The starting design is a nanobody (VHH) that sits on a largely helical face of the SpoIIAA-like protein from Pontibacter arcticus, touching it with all three complementarity-determining regions (CDRs). Every structure and outcome here comes from computational prediction, and none from an experiment.

Target sequence: MLQLELIFHNDALTVEVDLAKKFIKGVWLRQPTSKEFRKYISLVTEYALAQNITLALYDIRQRSYMEYCDQNWTLKEIFPLFEDKFKKLAYLTSLESLDLMDTLRLQEAQYTAKYPNKTFQIEHFLEEEKALEWLFE

Starting nanobody: QVQLVESGGGLVQSGDSLRLSCTASGRDSVAIYNGWYRQAPGKRRELVADIYLFIPRDYADSVKGRFTISRDNTKDTVYLQMNSLKPEDTAVYYCNAIGFGDFKDYWGKGTQVTVSS

In silico complex, binder last:
């Protein structure tokens, strides 16, 4: 059973953690600007790494897209920090969201030859319960 | 409650160096982000340099190679070493920190740096 503690909330993003289960949950409440996206992804990443969190869920159903430059930034500056530290990242998405296509690109790039042994996995889900089942299997 | 105090500003000549310091006080929280911003008269506040725990530090293009941000965690102090100063570096410099457990922005009151020709 998750014991979530709220650590951050504003009009764009809610962040909750279960430190005992090494789990962090980010819920995007609207489409962020590129500046907001990079700021909050950086802060959540820094917090998660400092707390030795290994499981993440991002609810992106209210997010519409990710700029191509922000996708490249994520691949270059964020995902390498997860090597041997994170185990699983789940995206909670919708079929109508263009952000699904953007995060699928991140998933494919992460699984290239540079990361063949999959100590860090990314998956997409339409239902939160399924995402949680996968994260904690 | 965290308070940030900047020091090290002043009047210098073009080509000189200055070292700005930003010391956190008020409680024992560790920042997950520290940044130096500056604001010249009539201009927007702009990022100069920032430093994280894990993400590599970064610099504005206009200061890259001349300025260095560093952190001394034993003293809760962040430094901005400013070398080869130019008149265009004249501004009020502000320290920013974002708290580890609350994601709140904390700002110092600023320190003036004036670079004469």
């Amino acid at each position: 059973m998750l014991q979530l503690e709220l650590i951050f909330h504003n009009d764009a993003l809610t962040v909750e953690v279960d430190l005992a289960k090494k789990f962090i949950k980010g819920v995007w409440l609207r489409q962020p600007t590129s500046k907001e996206f990079r700021k909050y992804i950086s802060l959540v990443t820094e917090y998660a790494l400092a707390q030795n969190i290994t499981l993440a869920l991002y609810d992106i159903r209210q997010r519409s897209y990710m700029e191509y430059c922000d996708q490249n930034w994520t691949l270059k500056e964020i995902f390498p920090l997860f090597e041997d530290k994170f185990k699983k990242l789940a995206y909670l998405t919708s079929l109508e969201s263009l952000d699904l296509m953007d995060t699928l690109r991140l998933q494919e790039a992460q699984y290239t030859a540079k990361y063949p042994n999959k100590t860090f996995q990314i998956e997409h889900f339409l239902e939160e319960e399924k995402a949680l089942e996968w994260l904690f299997e | 409650q965290v308070q940030l105090v900047e020091s090290g500003g002043g009047l210098v000549q073009s080509g000189d160096s200055l070292r700005l310091s930003c010391t956190a006080s008020g409680r024992d929280s560790v920042a997950i982000y520290n940044g130096w911003y500056r604001q010249a008269p009539g201009k927007r506040r702009e990022l100069v340099a920032d430093i994280y725990l894990f993400i590599p530090r970064d610099y504005a293009d206009s200061v890259k190679g001349r300025f260095t941000i560093s952190r001394d965690n034993t003293k809760d102090t962040v430094y901005l070493q400013m070398n080869s100063l130019k008149p265009e570096d004249t501004a009020v410099y502000y320290c920013n920190a974002i708290g580890f457990g609350d994601f709140k922005d904390y700002w110092g009151k600023g320190t003036q740096v004036t670079v004469s020709s």

Numbering runs sequentially along each chain, not by an antibody scheme. The binder's CDR2 gathers around target Glu46, which hydrogen-bonds to the backbone of Leu53, Phe54 and Ile55 while Tyr52 rests alongside. Binder Ile32 and Ile98 lie against target Leu43. In CDR3, Phe100 and Phe103 share target Tyr47, and Asp105 forms a salt bridge with target Lys39.

## Trial 1: positions 32 and 54

Leucine in place of Ile32, with arginine in place of Phe54, is predicted to improve binding. In CDR1, residue 32 shifts from target Leu43 to Glu46 and Tyr47, while binder Tyr33 and Tyr52 take up contact with Leu43. Arg54 loses target Ala50 but keeps the backbone hydrogen bond, still lies along Leu49 and Leu81, and adds a salt bridge to Glu46. This charge pairing plausibly helps, although neither substitution is tested alone. Both are carried forward in the incumbent, the best design so far.

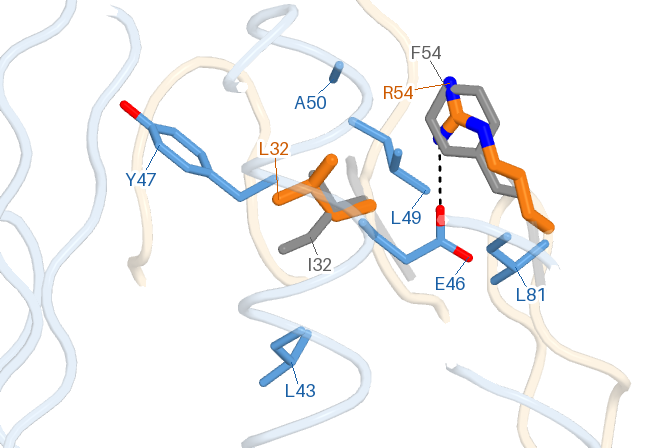
Leucine in place of Ile32 and arginine in place of Phe54 near target Leu43, Glu46 and Tyr47, with old side chains gray, new ones orange and target residues blue. These views use one predicted model apiece and draw its polar contacts as dashes; the text goes by what most predictions agree on, which may be fewer bonds.

## Trial 2: position 52

With phenylalanine in place of Tyr52, predicted affinity decreases sharply. The tyrosine rests against target Ser42, Leu43 and Glu46, whereas the variant cannot be placed reliably. Only a hydroxyl is removed, which suggests that it matters in this partly polar pocket, though no specific hydrogen bond explains why.

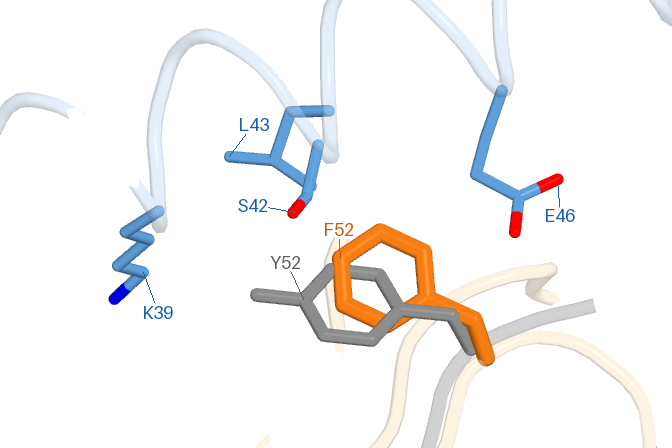
Phenylalanine in place of Tyr52, overlaid on the incumbent's pose beside target Ser42, Leu43 and Glu46.

## Trial 3: positions 52 and 53

Phenylalanine in place of Tyr52, combined with serine in place of Leu53, scores far below the incumbent. Both original residues touch target Glu46, and no dependable arrangement emerges without them. Phe52 alone produces a large drop, so the serine's effect is unclear.

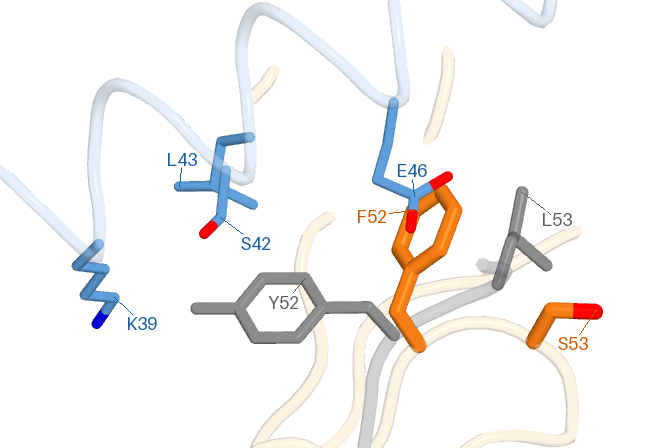
Phenylalanine in place of Tyr52 and serine in place of Leu53, overlaid on the incumbent's pose near target Ser42 and Glu46.

## Trial 4: positions 32 and 52

Tryptophan in place of Leu32, together with phenylalanine in place of Tyr52, is predicted to impair binding. Phe52 keeps the tyrosine's neighbours, but the bulky Trp32 leaves target Glu46 and Tyr47 for Ala50. Binder Arg54 loses target Leu81, while framework Tyr37 gains a hydrogen bond to target Lys39. The decline is milder than with Phe52 alone, so tryptophan may partly compensate.

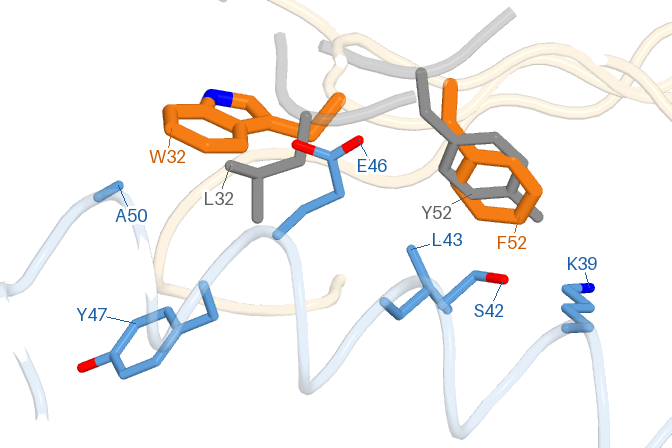
Tryptophan in place of Leu32 and phenylalanine in place of Tyr52, with target Leu43, Glu46, Tyr47 and Ala50.

## Trial 5: positions 54 and 55

With leucine in place of Arg54 and valine in place of Ile55, predicted affinity decreases greatly. Leucine cannot form the salt bridge to target Glu46, and valine shortens a side chain that reaches target Ile78 and Leu81. Either loss could be responsible, and the variant's position is too uncertain to show new contacts.

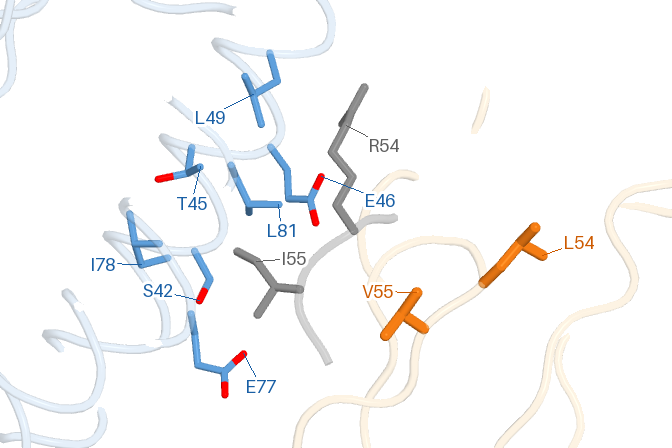
Leucine in place of Arg54 and valine in place of Ile55, overlaid on the incumbent's pose near target Glu46, Ile78 and Leu81.

## Trial 6: position 53

Isoleucine in place of Leu53 scores above the incumbent and is carried forward. Either residue touches target Glu46 and hydrogen-bonds to it through the backbone, so these contacts do not explain the gain. Isoleucine branches closer to the backbone and may steady the loop.

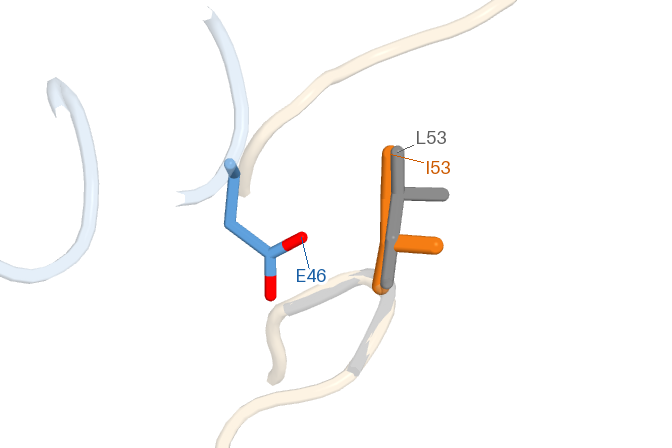
Isoleucine in place of Leu53, beside target Glu46.

## Trial 7: positions 54 and 55

Asparagine in place of Arg54, with glycine in place of Ile55, is predicted to impair binding. Asn54 hydrogen-bonds to target Glu46 but gives up the salt bridge and the contacts with Leu49 and Leu81. Gly55 makes no lasting contact where isoleucine spans target Ser42, Thr45, Glu46, Ile78 and Leu81. Binder Ile53 also lets go of Glu46, and Tyr33 of Lys39. New contacts from binder Leu32, Pro56 and Phe100 apparently cannot offset these losses.

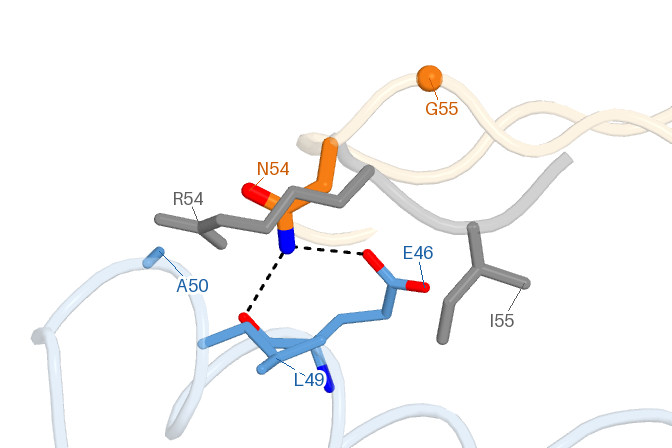
Asparagine in place of Arg54 and glycine in place of Ile55 near target Glu46, Leu49 and Ala50, with the incumbent overlaid on the new pose.

## Trial 8: position 52

Phenylalanine in place of Tyr52, now beside Ile53, scores below the incumbent. The ring still meets target Ser42, Leu43 and Glu46, so lost packing is not an evident cause. The hydroxyl appears useful in this background too.

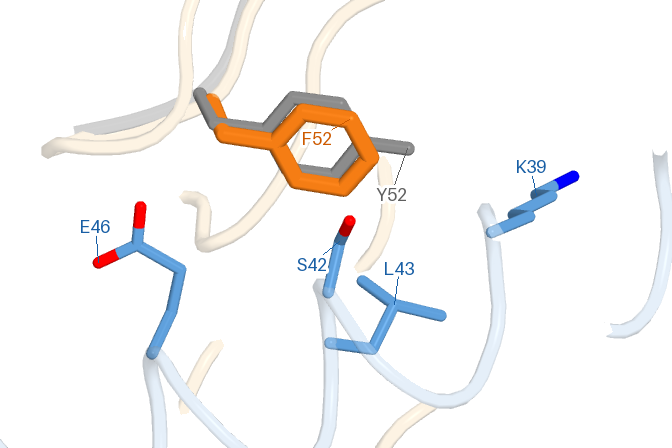
Phenylalanine in place of Tyr52, with target Lys39, Ser42, Leu43 and Glu46.

## Trial 9: positions 52 and 103

Arginine in place of Tyr52 and tyrosine in place of Phe103 are together predicted to impair binding severely. No trustworthy complex results. Phe103 occupies a hydrophobic patch of target Ile7, Phe8, Leu43 and Tyr47, where a hydroxyl could be costly to bury, but the simultaneous loss of the ring at 52 obscures any such effect.

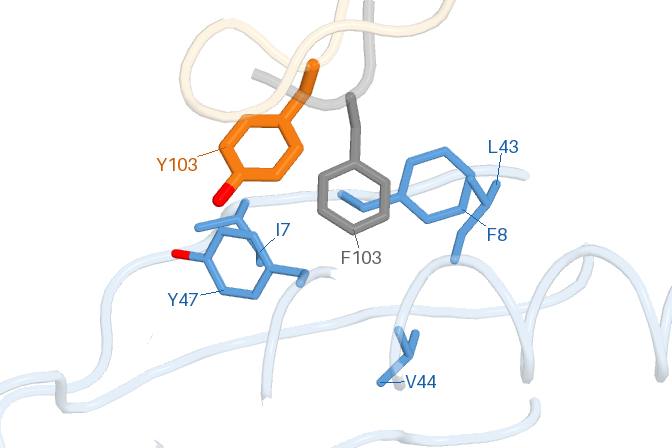
Tyrosine in place of Phe103, overlaid on the incumbent's pose among target Ile7, Phe8, Leu43 and Tyr47.

## Trial 10: positions 32 and 53

With arginine in place of Leu32 and leucine in place of Ile53, the design scores far below the incumbent. Its placement is unresolved. Leu53 already supports the interface in earlier designs, making arginine the likelier cause. Although Leu32 touches target Glu46 as well as Tyr47, its site seems unsuited to a long, charged side chain.

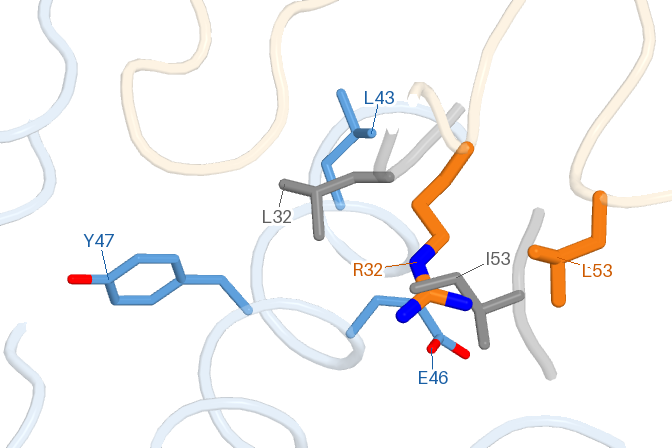
Arginine in place of Leu32 and leucine in place of Ile53, with target Leu43, Glu46 and Tyr47.

## Trial 11: positions 53 and 55

Serine in place of Ile53, with glycine in place of Ile55, decreases predicted affinity steeply. The binder finds no convincing seat. Removing both branched side chains probably sacrifices packing against target Ile78 and Leu81 and loosens the backbone around Glu46, though the two substitutions' effects cannot be separated.

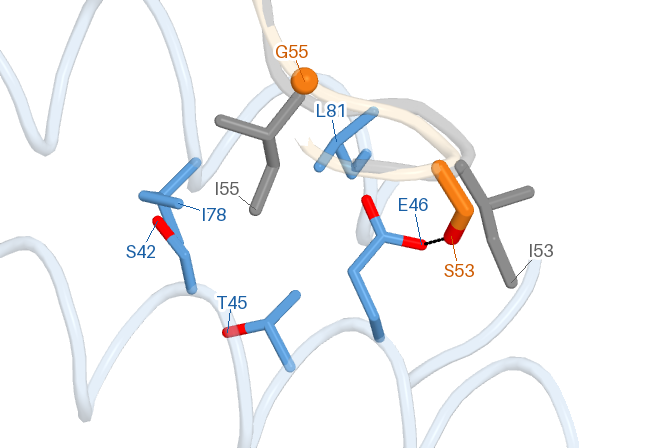
Serine in place of Ile53 and glycine in place of Ile55, with target Glu46, Ile78 and Leu81.

## Trial 12: position 52

Arginine in place of Tyr52, on its own, scores far below the incumbent. The modelled complex is unreliable, suggesting that a flexible cation cannot replace the ring against target Ser42 and Leu43, even with Glu46 nearby. This substitution could by itself account for trial 9.

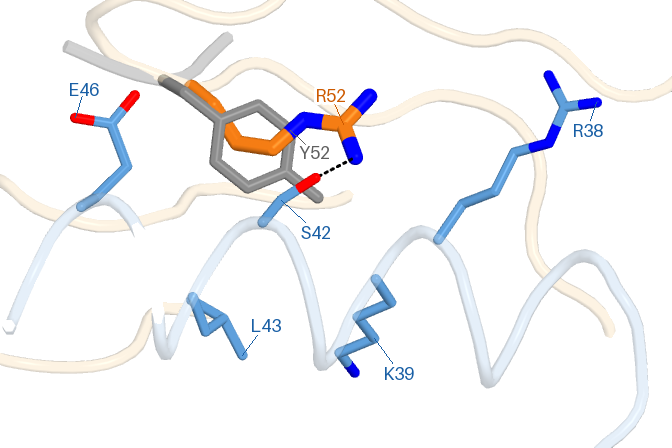
Arginine in place of Tyr52, with target Arg38, Lys39, Ser42, Leu43 and Glu46.

## Trial 13: positions 32 and 33

Phenylalanine in place of Leu32, with aspartate in place of Tyr33, is predicted to impair binding greatly. The first adds bulk beside target Glu46 and Tyr47, and the second removes a ring from Lys39 and Leu43. A carboxylate might pair with the lysine but would suit the leucine poorly. Without a reliable structure, the cause remains open.

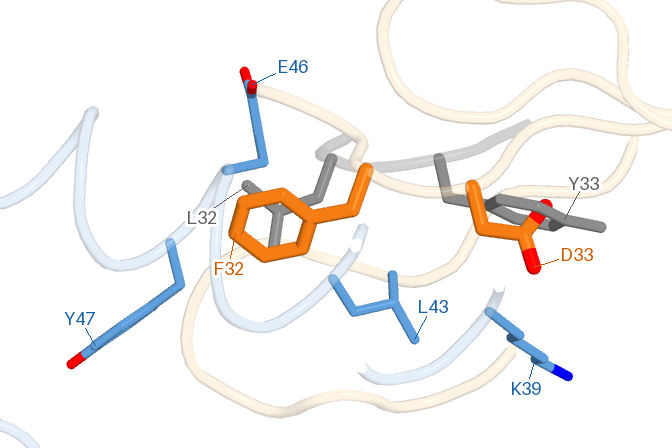
Phenylalanine in place of Leu32 and aspartate in place of Tyr33, with target Lys39, Leu43, Glu46 and Tyr47.

## Trial 14: positions 32 and 100

With methionine in place of Leu32 and leucine in place of Phe100, predicted affinity increases. Met32 keeps target Glu46 and exchanges Tyr47 for Leu43. Leu100 covers both target Tyr47 and Ala50, whereas the incumbent's phenylalanine reaches only Ala50. The new side chains may share this hydrophobic stretch of helix more effectively, though neither can be credited alone. Both are carried forward.

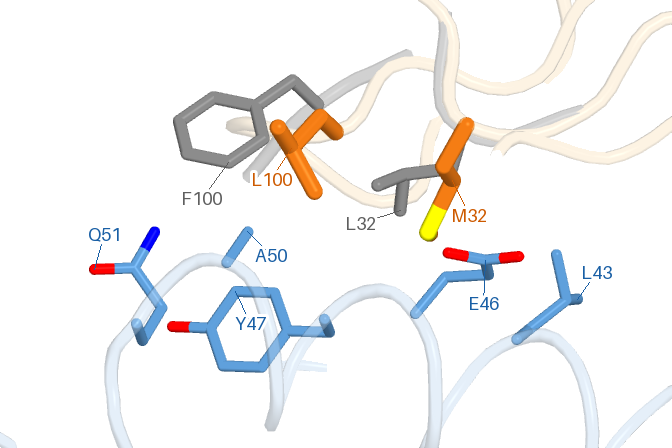
Methionine in place of Leu32 and leucine in place of Phe100, with target Leu43, Glu46, Tyr47 and Ala50.

## Trial 15: position 54

Tyrosine in place of Arg54 scores below the incumbent. It keeps the backbone hydrogen bond to target Glu46 and the contact with Leu49, but loses the salt bridge and trades Leu81 for Ala50. Binder Tyr37, Tyr52 and Ile53 also lose contacts. The result supports the inference that positive charge helps here.

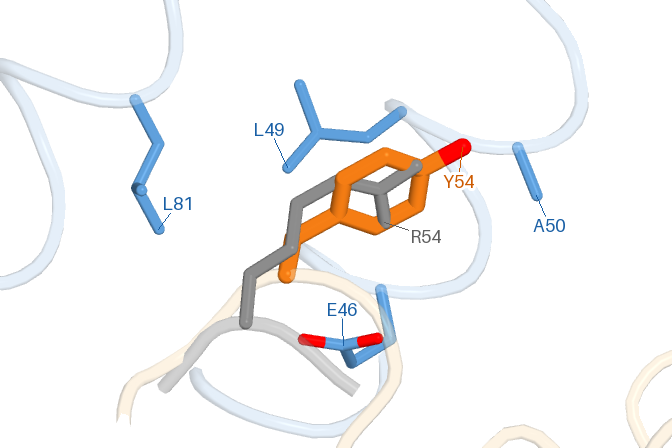
Tyrosine in place of Arg54, with target Glu46, Leu49, Ala50 and Leu81.

## The design and its target

The best design comes from trial 14 and carries Met32, Ile53, Arg54 and Leu100. It scores far above the start, and its interface is predicted with confidence.

Final nanobody: QVQLVESGGGLVQSGDSLRLSCTASGRDSVAMYNGWYRQAPGKRRELVADIYIRIPRDYADSVKGRFTISRDNTKDTVYLQMNSLKPEDTAVYYCNAIGLGDFKDYWGKGTQVTVSS

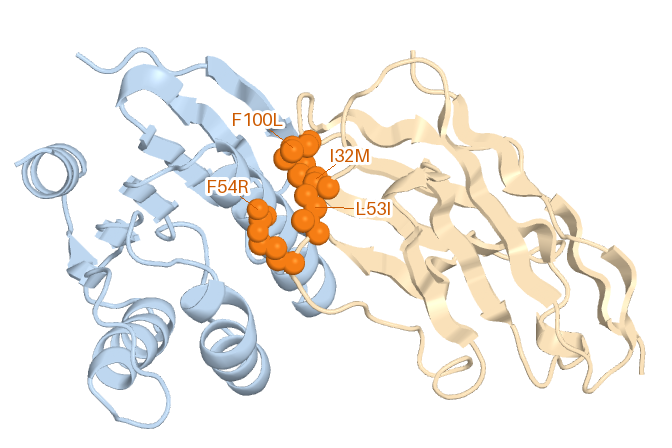
The whole final complex, with the target pale blue, the binder pale orange and side chains that differ from the start as orange spheres.

The predictions favor a binder that holds target Glu46 with the backbone of residues 53 to 55 and covers the nonpolar surface around it. In CDR2, they prefer tyrosine at 52, isoleucine at 53, arginine at 54 for the salt bridge, and isoleucine at 55 to reach target Ile78 and Leu81. Methionine at 32 and leucine at 100, favored as a pair, cover target Leu43, Tyr47 and Ala50. Binder Tyr33 and Tyr37 engage target Lys39, Ile98 meets Leu43, and Phe103 extends to Ile7 and Phe8, though no trial isolates their contributions.

The predictions argue against phenylalanine or arginine at 52, tyrosine at 54 and probably arginine at 32, so proximity to Glu46 does not by itself justify a positive charge. On the weaker evidence of paired substitutions, they also discourage smaller side chains at 53 and 55 and an acidic one at 33.